Working through edits to an antibody against aspartate 1-decarboxylase

The target is bacterial aspartate 1-decarboxylase, and the binder is an antibody Fv with one heavy and one light chain, each numbered sequentially as shown.

Target sequence: MLRQFLMAKIHGGTVTRCDLNYEGSCGLGEELLQASGIRPLEKVLVLNVSTGNRLETYAIRSATRGEIALNGAAARYASPGDKVIIIAFAILSDSEIATHRARILILNDRNQIKSAKLQRVSAR
Starting antibody, and the first working design: VH: EVQLQESGPSLVKPSQTLSLTCSVTGVSVNQYLWNWIRKFPGNKFEYMGYILPKGKTDYNPSLKSRISFTRDTSKNQFYLKLNSVTTEDTATYYCAIHNGEIWGAGTTVTVSS VL: DVVMTQSPVSLPVSLGDQASISCRSSQSLKDPLGDYQLHWFLQKPGQSPKLLIYKLSDRLSGVPDRFSGSGSGTDFTFKISRVEAEDLGVYFCFQSFTDTYTFGGGTKLEIK

Co-folded model of the target and the binder:
């Protein structure tokens, strides 16, 4: 049996750029990709705290450190300065659940990581 | 190509307000986070604070009672005001994008009677 | 506030020498992920500051590989393996671990 669990949550991100005419969907700086474990082309859910909008898109690598960019069609769902939560999910078998650790990051206004933790799936 | 340039008076009298402009080209000031930093004589840098695209600001606590940042998206500029200056505010003032990837060349301000 | 202590104040070198600059913080700069929030930049006379090394050891795009950063605890080192004329100027460390960034006093790299 396969079940979806939180893999990574980037909380309190600030949208730095929106570009309707660029490729890709959610640009993340290298620090955020490495710390969250999200890989380029991986599916992400972007929750816009400022507007209440949400969308599913995919991550791309941004050359700008600390960037959270919404590009192409995703740019219609946010504006620079908006606060977002970026979520990725893992599909786990029953044997993988006990060792799974979700990465939960809390960012400041610069998208620097101010808090990070690994959270286990709770025993029943 | 992103470029930043500071401008303003080179001389300000004590107790007056220092007003500086950062002119931005190559990117909208309505994107990213924008910083002010100053360098005192003797190579001592001080971080002054930032402004976000929606106008939220955060200031160094040592300056919070005297400092304000604003922006003008139509001119693609952002601004520093520092009230009640003293000779200790004599410095070169810099603006910078986001995490300091690009800085202006700085503008030197002397506070003297 | 985090105090950043940088040494030496002046570092005379000949071209082709190795250069080493020390930076020490008054507290740990290690974030919750184990990364150090310690950075290095260069300012040449009359020019804008140029960020060189981000988070201890990561070179920015366009920064030559002769530049490196390392360290642990509260002690950090910036090195140039072979000094070139274009490397002359004042080098600074700074920390972004706290909300109020603080800076080292600078090290002037100059020709003997």
């Amino acid at each position: 049996m396969l079940r979806q669990f939180l893999m990574a949550k980037i909380h309190g991100g600030t949208v730095t750029r929106c570009d309707l005419n660029y490729e890709g969907s959610c640009g993340l700086g290298e620090e955020l990709l490495q710390a969250s474990g999200i890989r380029p082309l991986e599916k992400v859910l972007v929750l816009n705290v400022s507007t209440g909008n949400r969308l599913e898109t995919y991550a791309i690598r941004s050359a700008t450190r600390g960037e959270i960019a919404l590009n192409g069609a995703a740019a219609r769902y946010a504006s620079p300065g908006d606060k977002v939560i970026i979520i990725a999910f893992a599909i786990l078998s029953d044997s993988e659940i006990a060792t799974h650790r979700a990465r939960i990051l809390i960012l400041n206004d610069r998208n620097q990581i101010k808090s990070a933790k690994l959270q286990r799936v709770s025993a029943r | 190509e992103v470029q930043l340039q500071e401008s303003g008076p080179s001389l300000v009298k004590p107790s007056q307000t220092l007003s500086l402009t950062c002119s931005v080209t190559g990117v909208s000031v309505n994107q990213y986070l924008w910083n002010w930093i100053r360098k005192f004589p003797g190579n001592k840098f001080e971080y002054m604070g930032y402004i976000l695209p929606k106008g939220k600001t955060d200031y160094n606590p040592s300056l919070k009672s005297r400092i304000s940042f604003t922006r003008d998206t139509s001119k693609n500029q952002f601004y520093l005001k520092l009230n009640s200056v003293t000779t200790e505010d004599t410095a070169t003032y810099y603006c910078a994008i986001h995490n300091g990837e690009i800085w202006g060349a700085g503008t030197t301000v002397t506070v003297s009677s | 506030d985090v105090v950043m202590t940088q040494s030496p104040v002046s570092l005379p070198v000949s071209l082709g020498d190795q250069a080493s600059i020390s930076c020490r913080s008054s507290q740990s700069l290690k974030d919750p992920l184990g990364d150090y929030q310690l950075h290095w930049f260069l300012q040449k006379p009359g020019q804008s500051p140029k960020l060189l090394i981000y988070k201890l050891s990561d070179r920015l795009s366009g920064v030559p590989d002769r530049f490196s950063g390392s360290g642990s605890g509260t002690d950090f080192t910036f090195k140039i393996s072979r000094v070139e004329a274009e490397d002359l100027g004042v080098y600074f460390c700074f920390q972004s671990f706290t909300d109020t960034y603080t800076f080292g006093g600078g090290t002037k790299l100059e020709i003997k």

Every structure here is a computed model, and whether an edit helps or hurts binding is likewise a computer prediction that no experiment has checked.

Problem: The first variant combines heavy-chain L33Q/Y50L with light-chain T98S. Heavy-chain L33, in CDR-H1, packs against the target's D109 and R110. Heavy-chain Y50, in CDR-H2, packs on D109 and hydrogen-bonds to it. Light-chain T98, in CDR-L3, has no steady target contact. Can a polar residue at 33 and an aliphatic one at 50 serve here?

Solution: This is a far poorer predicted binder, so the working design stays as it was. The model places none of the new side chains reliably, so their contacts can't be read. One plausible factor is that L50 has no hydroxyl to hydrogen-bond with D109, but the edits were not separated.

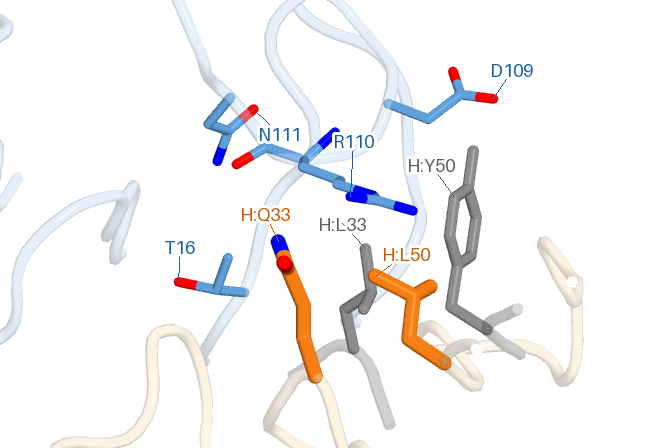
Close-up of heavy-chain L33Q/Y50L near the target's T16, D109, R110 and N111, with old side chains gray, new ones orange and target residues blue. The close-ups each come from a single predicted structure, whose polar contacts are dashed; a bond that most other predictions lack is treated as absent in the text.

Problem: Next come light-chain P32V/F97N. P32, in CDR-L1, packs on the target's S115, while F97, in CDR-L3, has no steady contact with the target. What happens when a rigid proline becomes valine and a buried-type aromatic becomes polar?

Solution: Predicted affinity is essentially unchanged, and neither edit is kept. V32 now packs on I113, K114 and S115, while N97 still makes no steady contact. Valine is also small and nonpolar, which probably explains why it can stand in for proline.

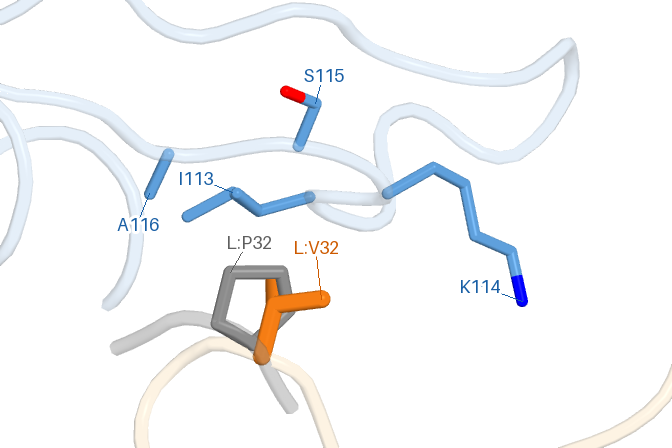
Close-up of light-chain P32V near the target's I113, K114, S115 and A116.

Problem: This variant pairs heavy-chain L52Y with light-chain D99T. L52, in CDR-H2, packs on the target's D109. D99, in CDR-L3, has no steady contact. Does a larger aromatic side chain suit position 52?

Solution: The modelled interaction gets much weaker, and the working design is unchanged. Neither new residue is placed with confidence, so the contacts offer no explanation. Tyrosine's extra bulk may be hard to fit where leucine sat, though D99T could also be responsible.

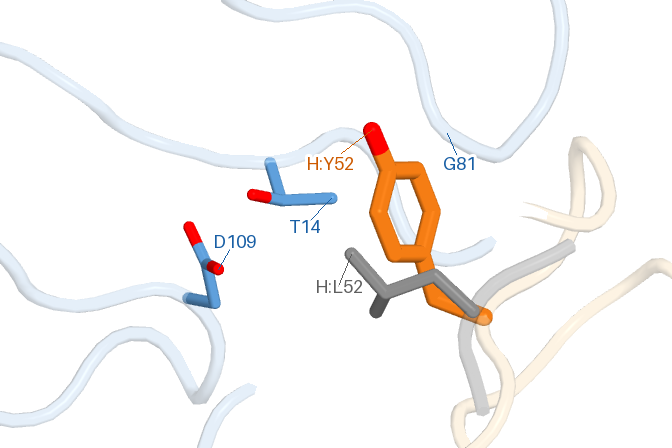
Close-up of heavy-chain L52Y near the target's T14, G81 and D109.

Problem: Light-chain L33V is a single edit in CDR-L1. L33 packs on the target's A35 and I113. Is one carbon less a loss or a gain?

Solution: Predicted affinity increases, and V33 joins the working design. It still packs on I113 but no longer on A35, and light-chain K55 stops packing on E31. Fewer contacts don't explain a gain. Perhaps the smaller side chain simply fits better beside I113.

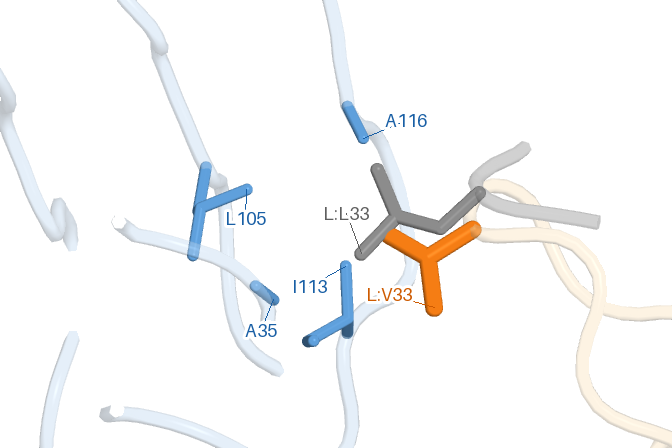
Close-up of light-chain L33V near the target's A35, L105, I113 and A116.

Problem: Here heavy-chain Y50D joins light-chain Y54D. Heavy-chain Y50 packs on the target's D109 and R110 and hydrogen-bonds to D109. Light-chain Y54, a framework residue, packs on R65. How do two acids fare in place of two aromatics?

Solution: The variant is expected to be a much weaker binder, and both tyrosines stay. The model gives no trustworthy position for either aspartate. At position 50, a negative charge near the target's negative D109 would probably be repelled, but the two edits can't be judged apart.

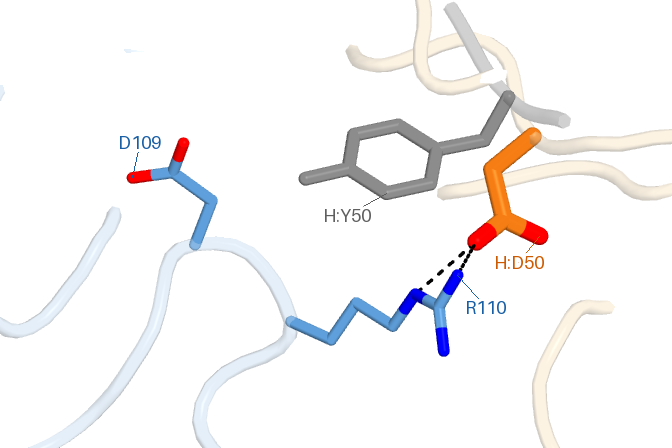
Close-up of heavy-chain Y50D near the target's D109 and R110.

Problem: Heavy-chain N99Q is tried with light-chain Y101F. The side chain of N99, in CDR-H3, hydrogen-bonds to the backbone of the target's R65. Y101, in CDR-L3, packs on R110 and hydrogen-bonds to R110 and Q112. What do a longer amide and a missing hydroxyl do together?

Solution: Together they are predicted to strengthen binding, and both are carried forward. The Q99 side chain now hydrogen-bonds to the backbone of R110, and F101 keeps only its packing on R110. The longer reach of glutamine may help, but the pair was not split.

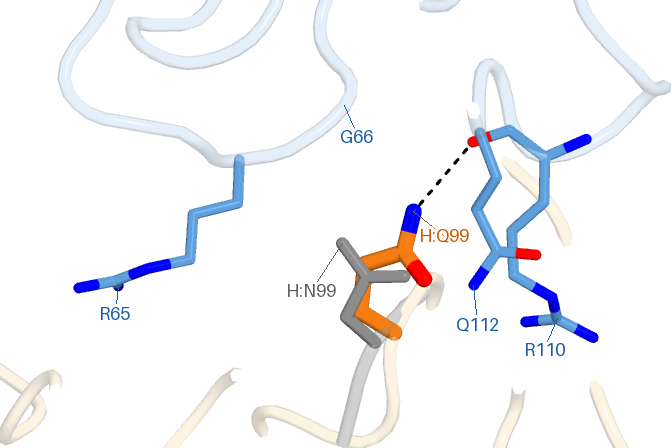
Close-up of heavy-chain N99Q near the target's R65, G66, R110 and Q112.

Problem: The next variant is heavy-chain Q31S/L33F with light-chain F101Y, which restores the original tyrosine. Q31, in CDR-H1, packs on the target's R17, and its side chain hydrogen-bonds to the backbone of C18. Heavy-chain L33 and light-chain F101 both pack on R110. Does a shorter residue at 31 pay when two aromatics face R110?

Solution: Yes, this is a better predicted binder, and all three edits are kept. S31 makes only slight contact with T16 and R17. F33 packs on R110, and Y101 does too while regaining its hydrogen bonds to R110 and Q112. The light-chain backbone adds hydrogen bonds from S96 to Q112 and from D99 to R110. In exchange, heavy-chain N35 loses its hydrogen bond to R110, and Y50 loses its contacts with D109. Aromatic rings often sit well against arginine, which may outweigh those losses.

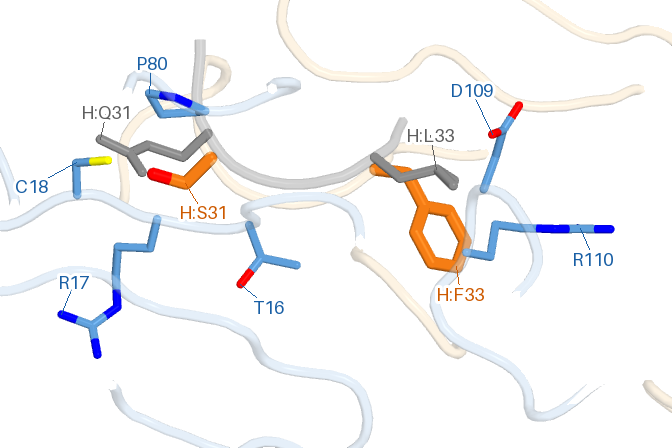
Close-up of heavy-chain Q31S/L33F near the target's T16, R17, C18, P80, D109 and R110.

Problem: Heavy-chain H98A is combined with light-chain P32E/Y54D. The side chain of H98, in CDR-H3, hydrogen-bonds to the backbone of the target's R65. P32 now packs on I113, K114, S115 and A116, and Y54 packs on R65. Can new acids make up for a trimmed histidine?

Solution: Predicted affinity decreases sharply, and nothing is kept. D54 does form a salt bridge with R65, and heavy-chain E101 gains a hydrogen bond to that residue's backbone. But A98 makes only slight contact with T64 and R65, and E32 reaches S115 alone. Alanine cannot replace histidine's side-chain hydrogen bond, a likely part of the loss.

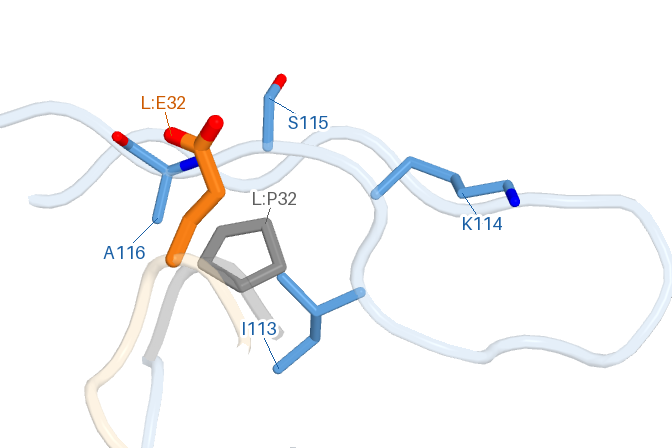
Close-up of light-chain P32E near the target's I113, K114, S115 and A116.

Problem: Heavy-chain P53Y stands alone. P53, in CDR-H2, packs on the target's P80 and G81. Would a large aromatic gain from covering more surface?

Solution: The edit is predicted to weaken binding, so proline stays. Y53 does cover more, packing on T14, T16, P80 and G81, so the contacts don't account for the result. The cost of fitting a bulkier, more flexible side chain is one possible reason.

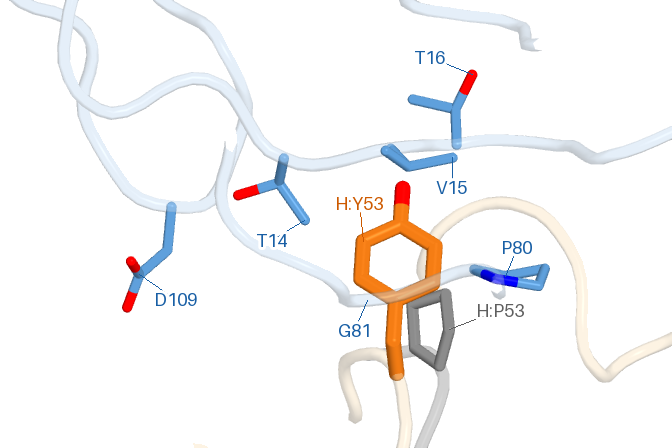
Close-up of heavy-chain P53Y near the target's T14, V15, T16, P80, G81 and D109.

Problem: Heavy-chain F33N/L52F is tested with light-chain Y54T. F33 packs on the target's R110, L52 on D109 and light-chain Y54 on R65. What if the aromatic moves from position 33 to position 52?

Solution: The modelled interaction becomes far weaker, and the working design holds. F52 packs on both D109 and R110, T54 still packs on R65, and heavy-chain D58 gains a salt bridge with R110. N33, however, has only slight contact with T16 and R110, and hydrogen bonds from heavy-chain K54 to S79 and from H98 to the backbone of R65 disappear. Losing the ring at 33 may matter, but three edits are mixed here.

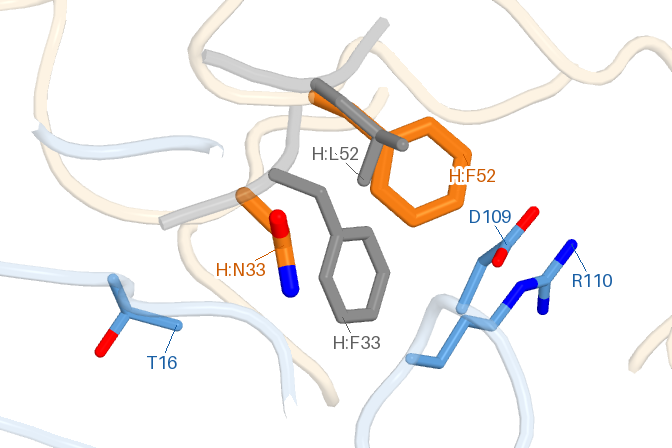
Close-up of heavy-chain F33N/L52F near the target's T16, D109 and R110.

Problem: Heavy-chain Y32L meets light-chain Y54N/S96T. Y32, in CDR-H1, pairs backbone to backbone with the target's T16, packs on T16, R17, T64 and E67, and hydrogen-bonds to R17 and E67. Y54 packs on R65, and the backbone of S96 hydrogen-bonds to Q112. How much does the tyrosine at 32 matter?

Solution: Less than its contacts suggest, since predicted binding stays about level. The edits are not adopted. L32 keeps only the backbone pairing with T16, while N54 and T96 hold their predecessors' contacts. Heavy-chain F33 now also packs on T14, T16 and N111, which may compensate.

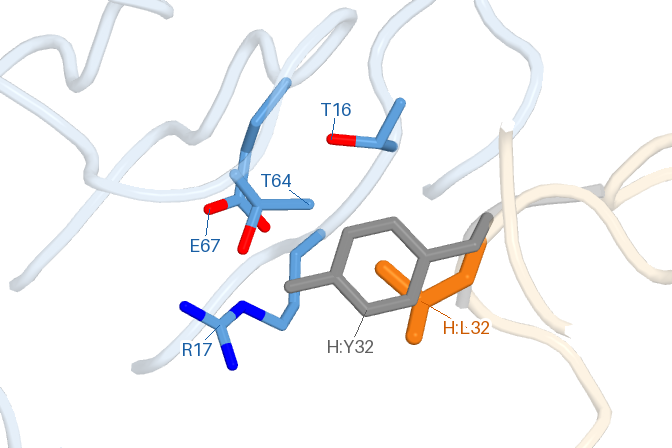
Close-up of heavy-chain Y32L near the target's T16, R17, T64 and E67.

Problem: Heavy-chain S31D comes with light-chain P32V. S31 lightly touches the target's T16 and R17, and P32 packs on I113, K114, S115 and A116. Does an acid near R17 help?

Solution: This variant is a far poorer predicted binder, and both edits are dropped. D31 packs on R17, and V32 keeps all of proline's contacts. Heavy-chain Y32, though, loses its packing on T16 and its contacts with E67. The new negative charge may disturb that neighborhood, since E67 is also negative.

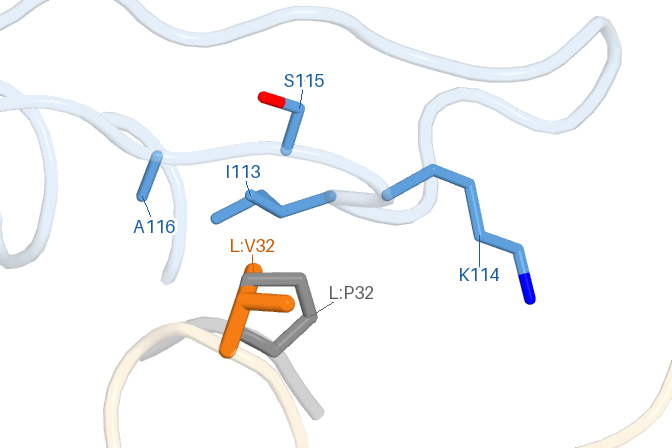
Close-up of light-chain P32V near the target's I113, K114, S115 and A116.

Problem: Light-chain D58E is another single edit. D58, in CDR-L2, forms a salt bridge with the target's R65. Does the acid's length matter?

Solution: Apparently not, as predicted affinity barely moves, and D58 stays. E58 makes the same salt bridge, probably because both residues carry the same negative charge.

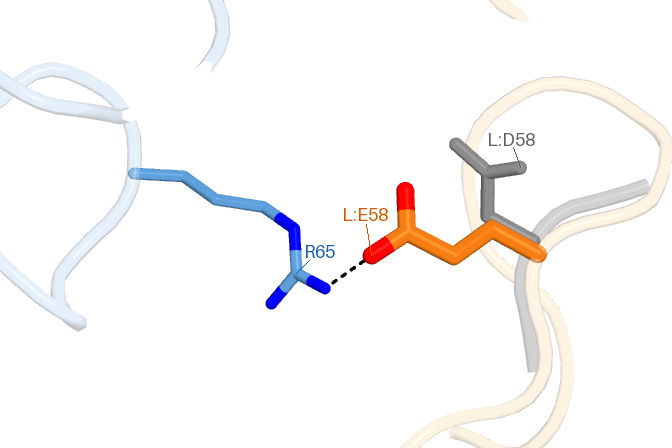
Close-up of light-chain D58E near the target's R65.

Problem: Three heavy-chain edits arrive together as N30T/D58Y/H98N. N30, in CDR-H1, lightly touches the target's P80. D58, in CDR-H2, has no steady contact, and the H98 side chain hydrogen-bonds to the backbone of R65. Can asparagine do histidine's work?

Solution: The variant is expected to be a weaker binder, and the working design remains. T30 and Y58 behave like the residues they replace, but N98 only grazes T64 and R65. Light-chain Y101 also loses its hydrogen bond to Q112. Asparagine is shorter than histidine, so it may not reach.

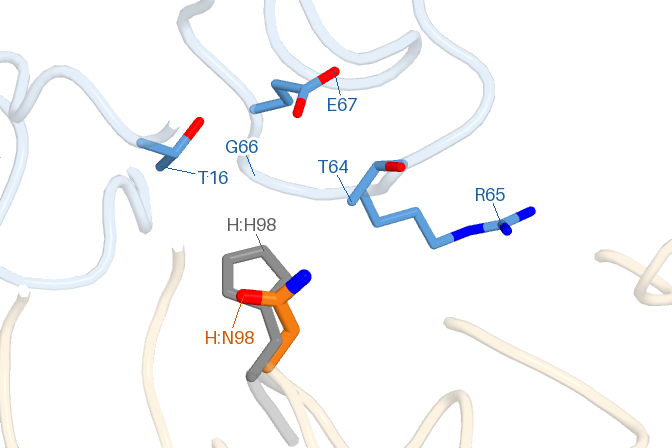
Close-up of heavy-chain H98N near the target's T16, T64, R65, G66 and E67.

Problem: Heavy-chain P53V is joined by light-chain S96N/Y101F. P53 packs on the target's P80 and G81, the S96 backbone hydrogen-bonds to Q112, and Y101 packs on R110 and hydrogen-bonds to R110 and Q112. Are these gentle swaps harmless?

Solution: No, binding is predicted to weaken greatly, and none is kept. V53 and N96 retain the old contacts, while F101 keeps only its packing. Hydrogen bonds from heavy-chain K54 to S79 and from the light-chain D99 backbone to R110 are lost. The missing hydroxyl may contribute, but F101 also appeared in an improved variant, so it is not a full explanation.

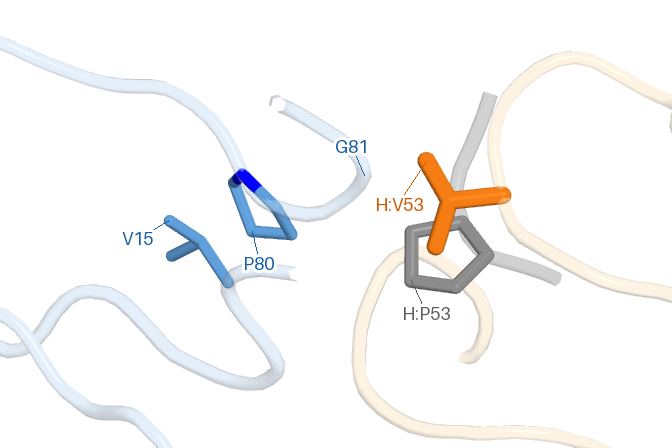
Close-up of heavy-chain P53V near the target's V15, P80 and G81.

Problem: Light-chain D35W/S96R changes two loops. D35, in CDR-L1, has no steady target contact, and the S96 backbone hydrogen-bonds to Q112. What do two much larger side chains bring?

Solution: Predicted affinity increases, and both edits enter the working design. W35 packs on E31, Q34 and A35, while R96 keeps the backbone hydrogen bond. Heavy-chain Q99 now packs on R65, though Y101 loses its hydrogen bond to Q112. Tryptophan's broad surface is the likelier source of the gain, but the edits were not tested apart.

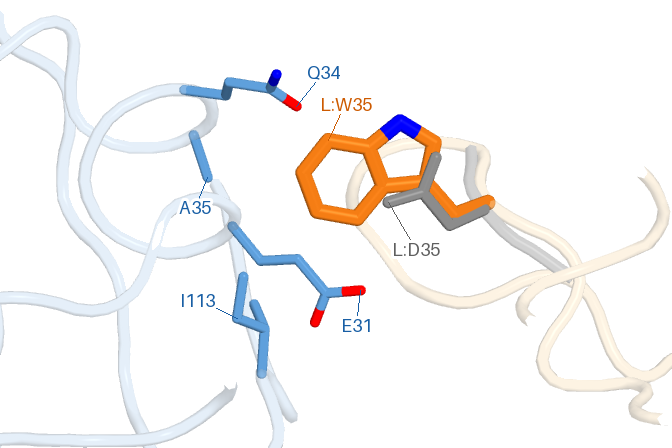
Close-up of light-chain D35W near the target's E31, Q34, A35 and I113.

Problem: Heavy-chain L52K is paired with light-chain R96D. L52 packs on the target's D109, and the R96 backbone hydrogen-bonds to Q112. Does a positive charge facing D109 add strength?

Solution: The modelled interaction gets far weaker, and both edits are rejected. K52 does form a salt bridge with D109, and D96 adds a side-chain hydrogen bond to Q112. But heavy-chain K56 loses its own salt bridge with D109, so the new lysine may replace an attraction rather than add one.

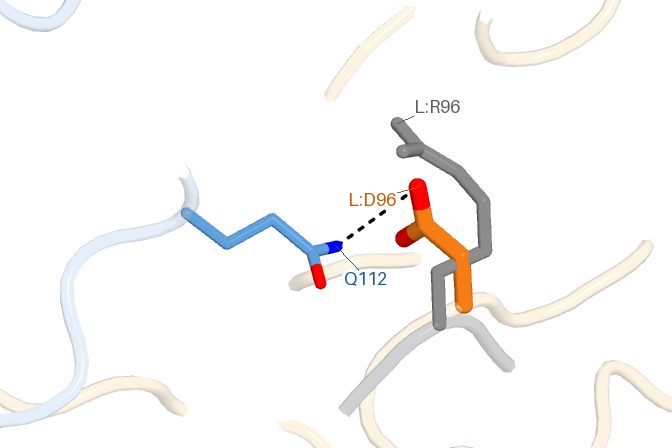
Close-up of light-chain R96D near the target's Q112.

The overall best is therefore the working design that gained light-chain D35W/S96R. It also carries heavy-chain Q31S/L33F/N99Q and light-chain L33V, and it is predicted to bind far better than the starting antibody.

Final sequence: VH: EVQLQESGPSLVKPSQTLSLTCSVTGVSVNSYFWNWIRKFPGNKFEYMGYILPKGKTDYNPSLKSRISFTRDTSKNQFYLKLNSVTTEDTATYYCAIHQGEIWGAGTTVTVSS VL: DVVMTQSPVSLPVSLGDQASISCRSSQSLKDPVGWYQLHWFLQKPGQSPKLLIYKLSDRLSGVPDRFSGSGSGTDFTFKISRVEAEDLGVYFCFQRFTDTYTFGGGTKLEIK

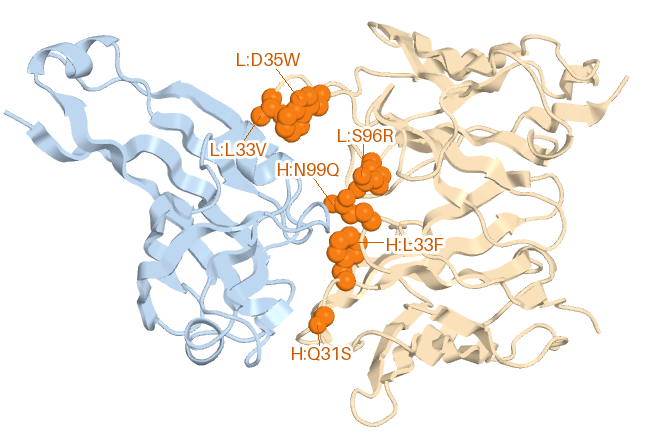
The whole final complex, with the target pale blue, the binder pale orange and the side chains that differ from the start shown as orange spheres.

What does this target want from a binder? The predictions favor aromatic side chains around the target's R110, namely heavy-chain F33 and Y50 and light-chain Y101. Polar or acidic replacements at heavy-chain 33 and 50 appeared only in much weaker variants, always in company. Heavy-chain L52 is best left as a mid-sized nonpolar residue beside D109, since tyrosine, phenylalanine and lysine all came with large predicted losses, again never alone. Heavy-chain P53 suits P80 and G81, and tyrosine there is worse by itself.

Charge should be matched: lysines at heavy-chain 54 and 56 face D82 and D109, light-chain K55 faces E31, and an acid of either length at light-chain 58 pairs with R65. Heavy-chain H98 seems worth keeping for its hydrogen bond to the backbone of R65. On the light chain, a compact valine at 33 suits I113, and a broad tryptophan at 35 probably helps beside E31, Q34 and A35.

Some positions are more forgiving. Heavy-chain Y32 and light-chain Y54 accepted leucine and asparagine together without a predicted loss, although aspartate or threonine at 54 appeared only in much weaker variants. Avoid adding acids near D109 or E67, and don't count contacts alone: several variants gained them and were still predicted to bind less well.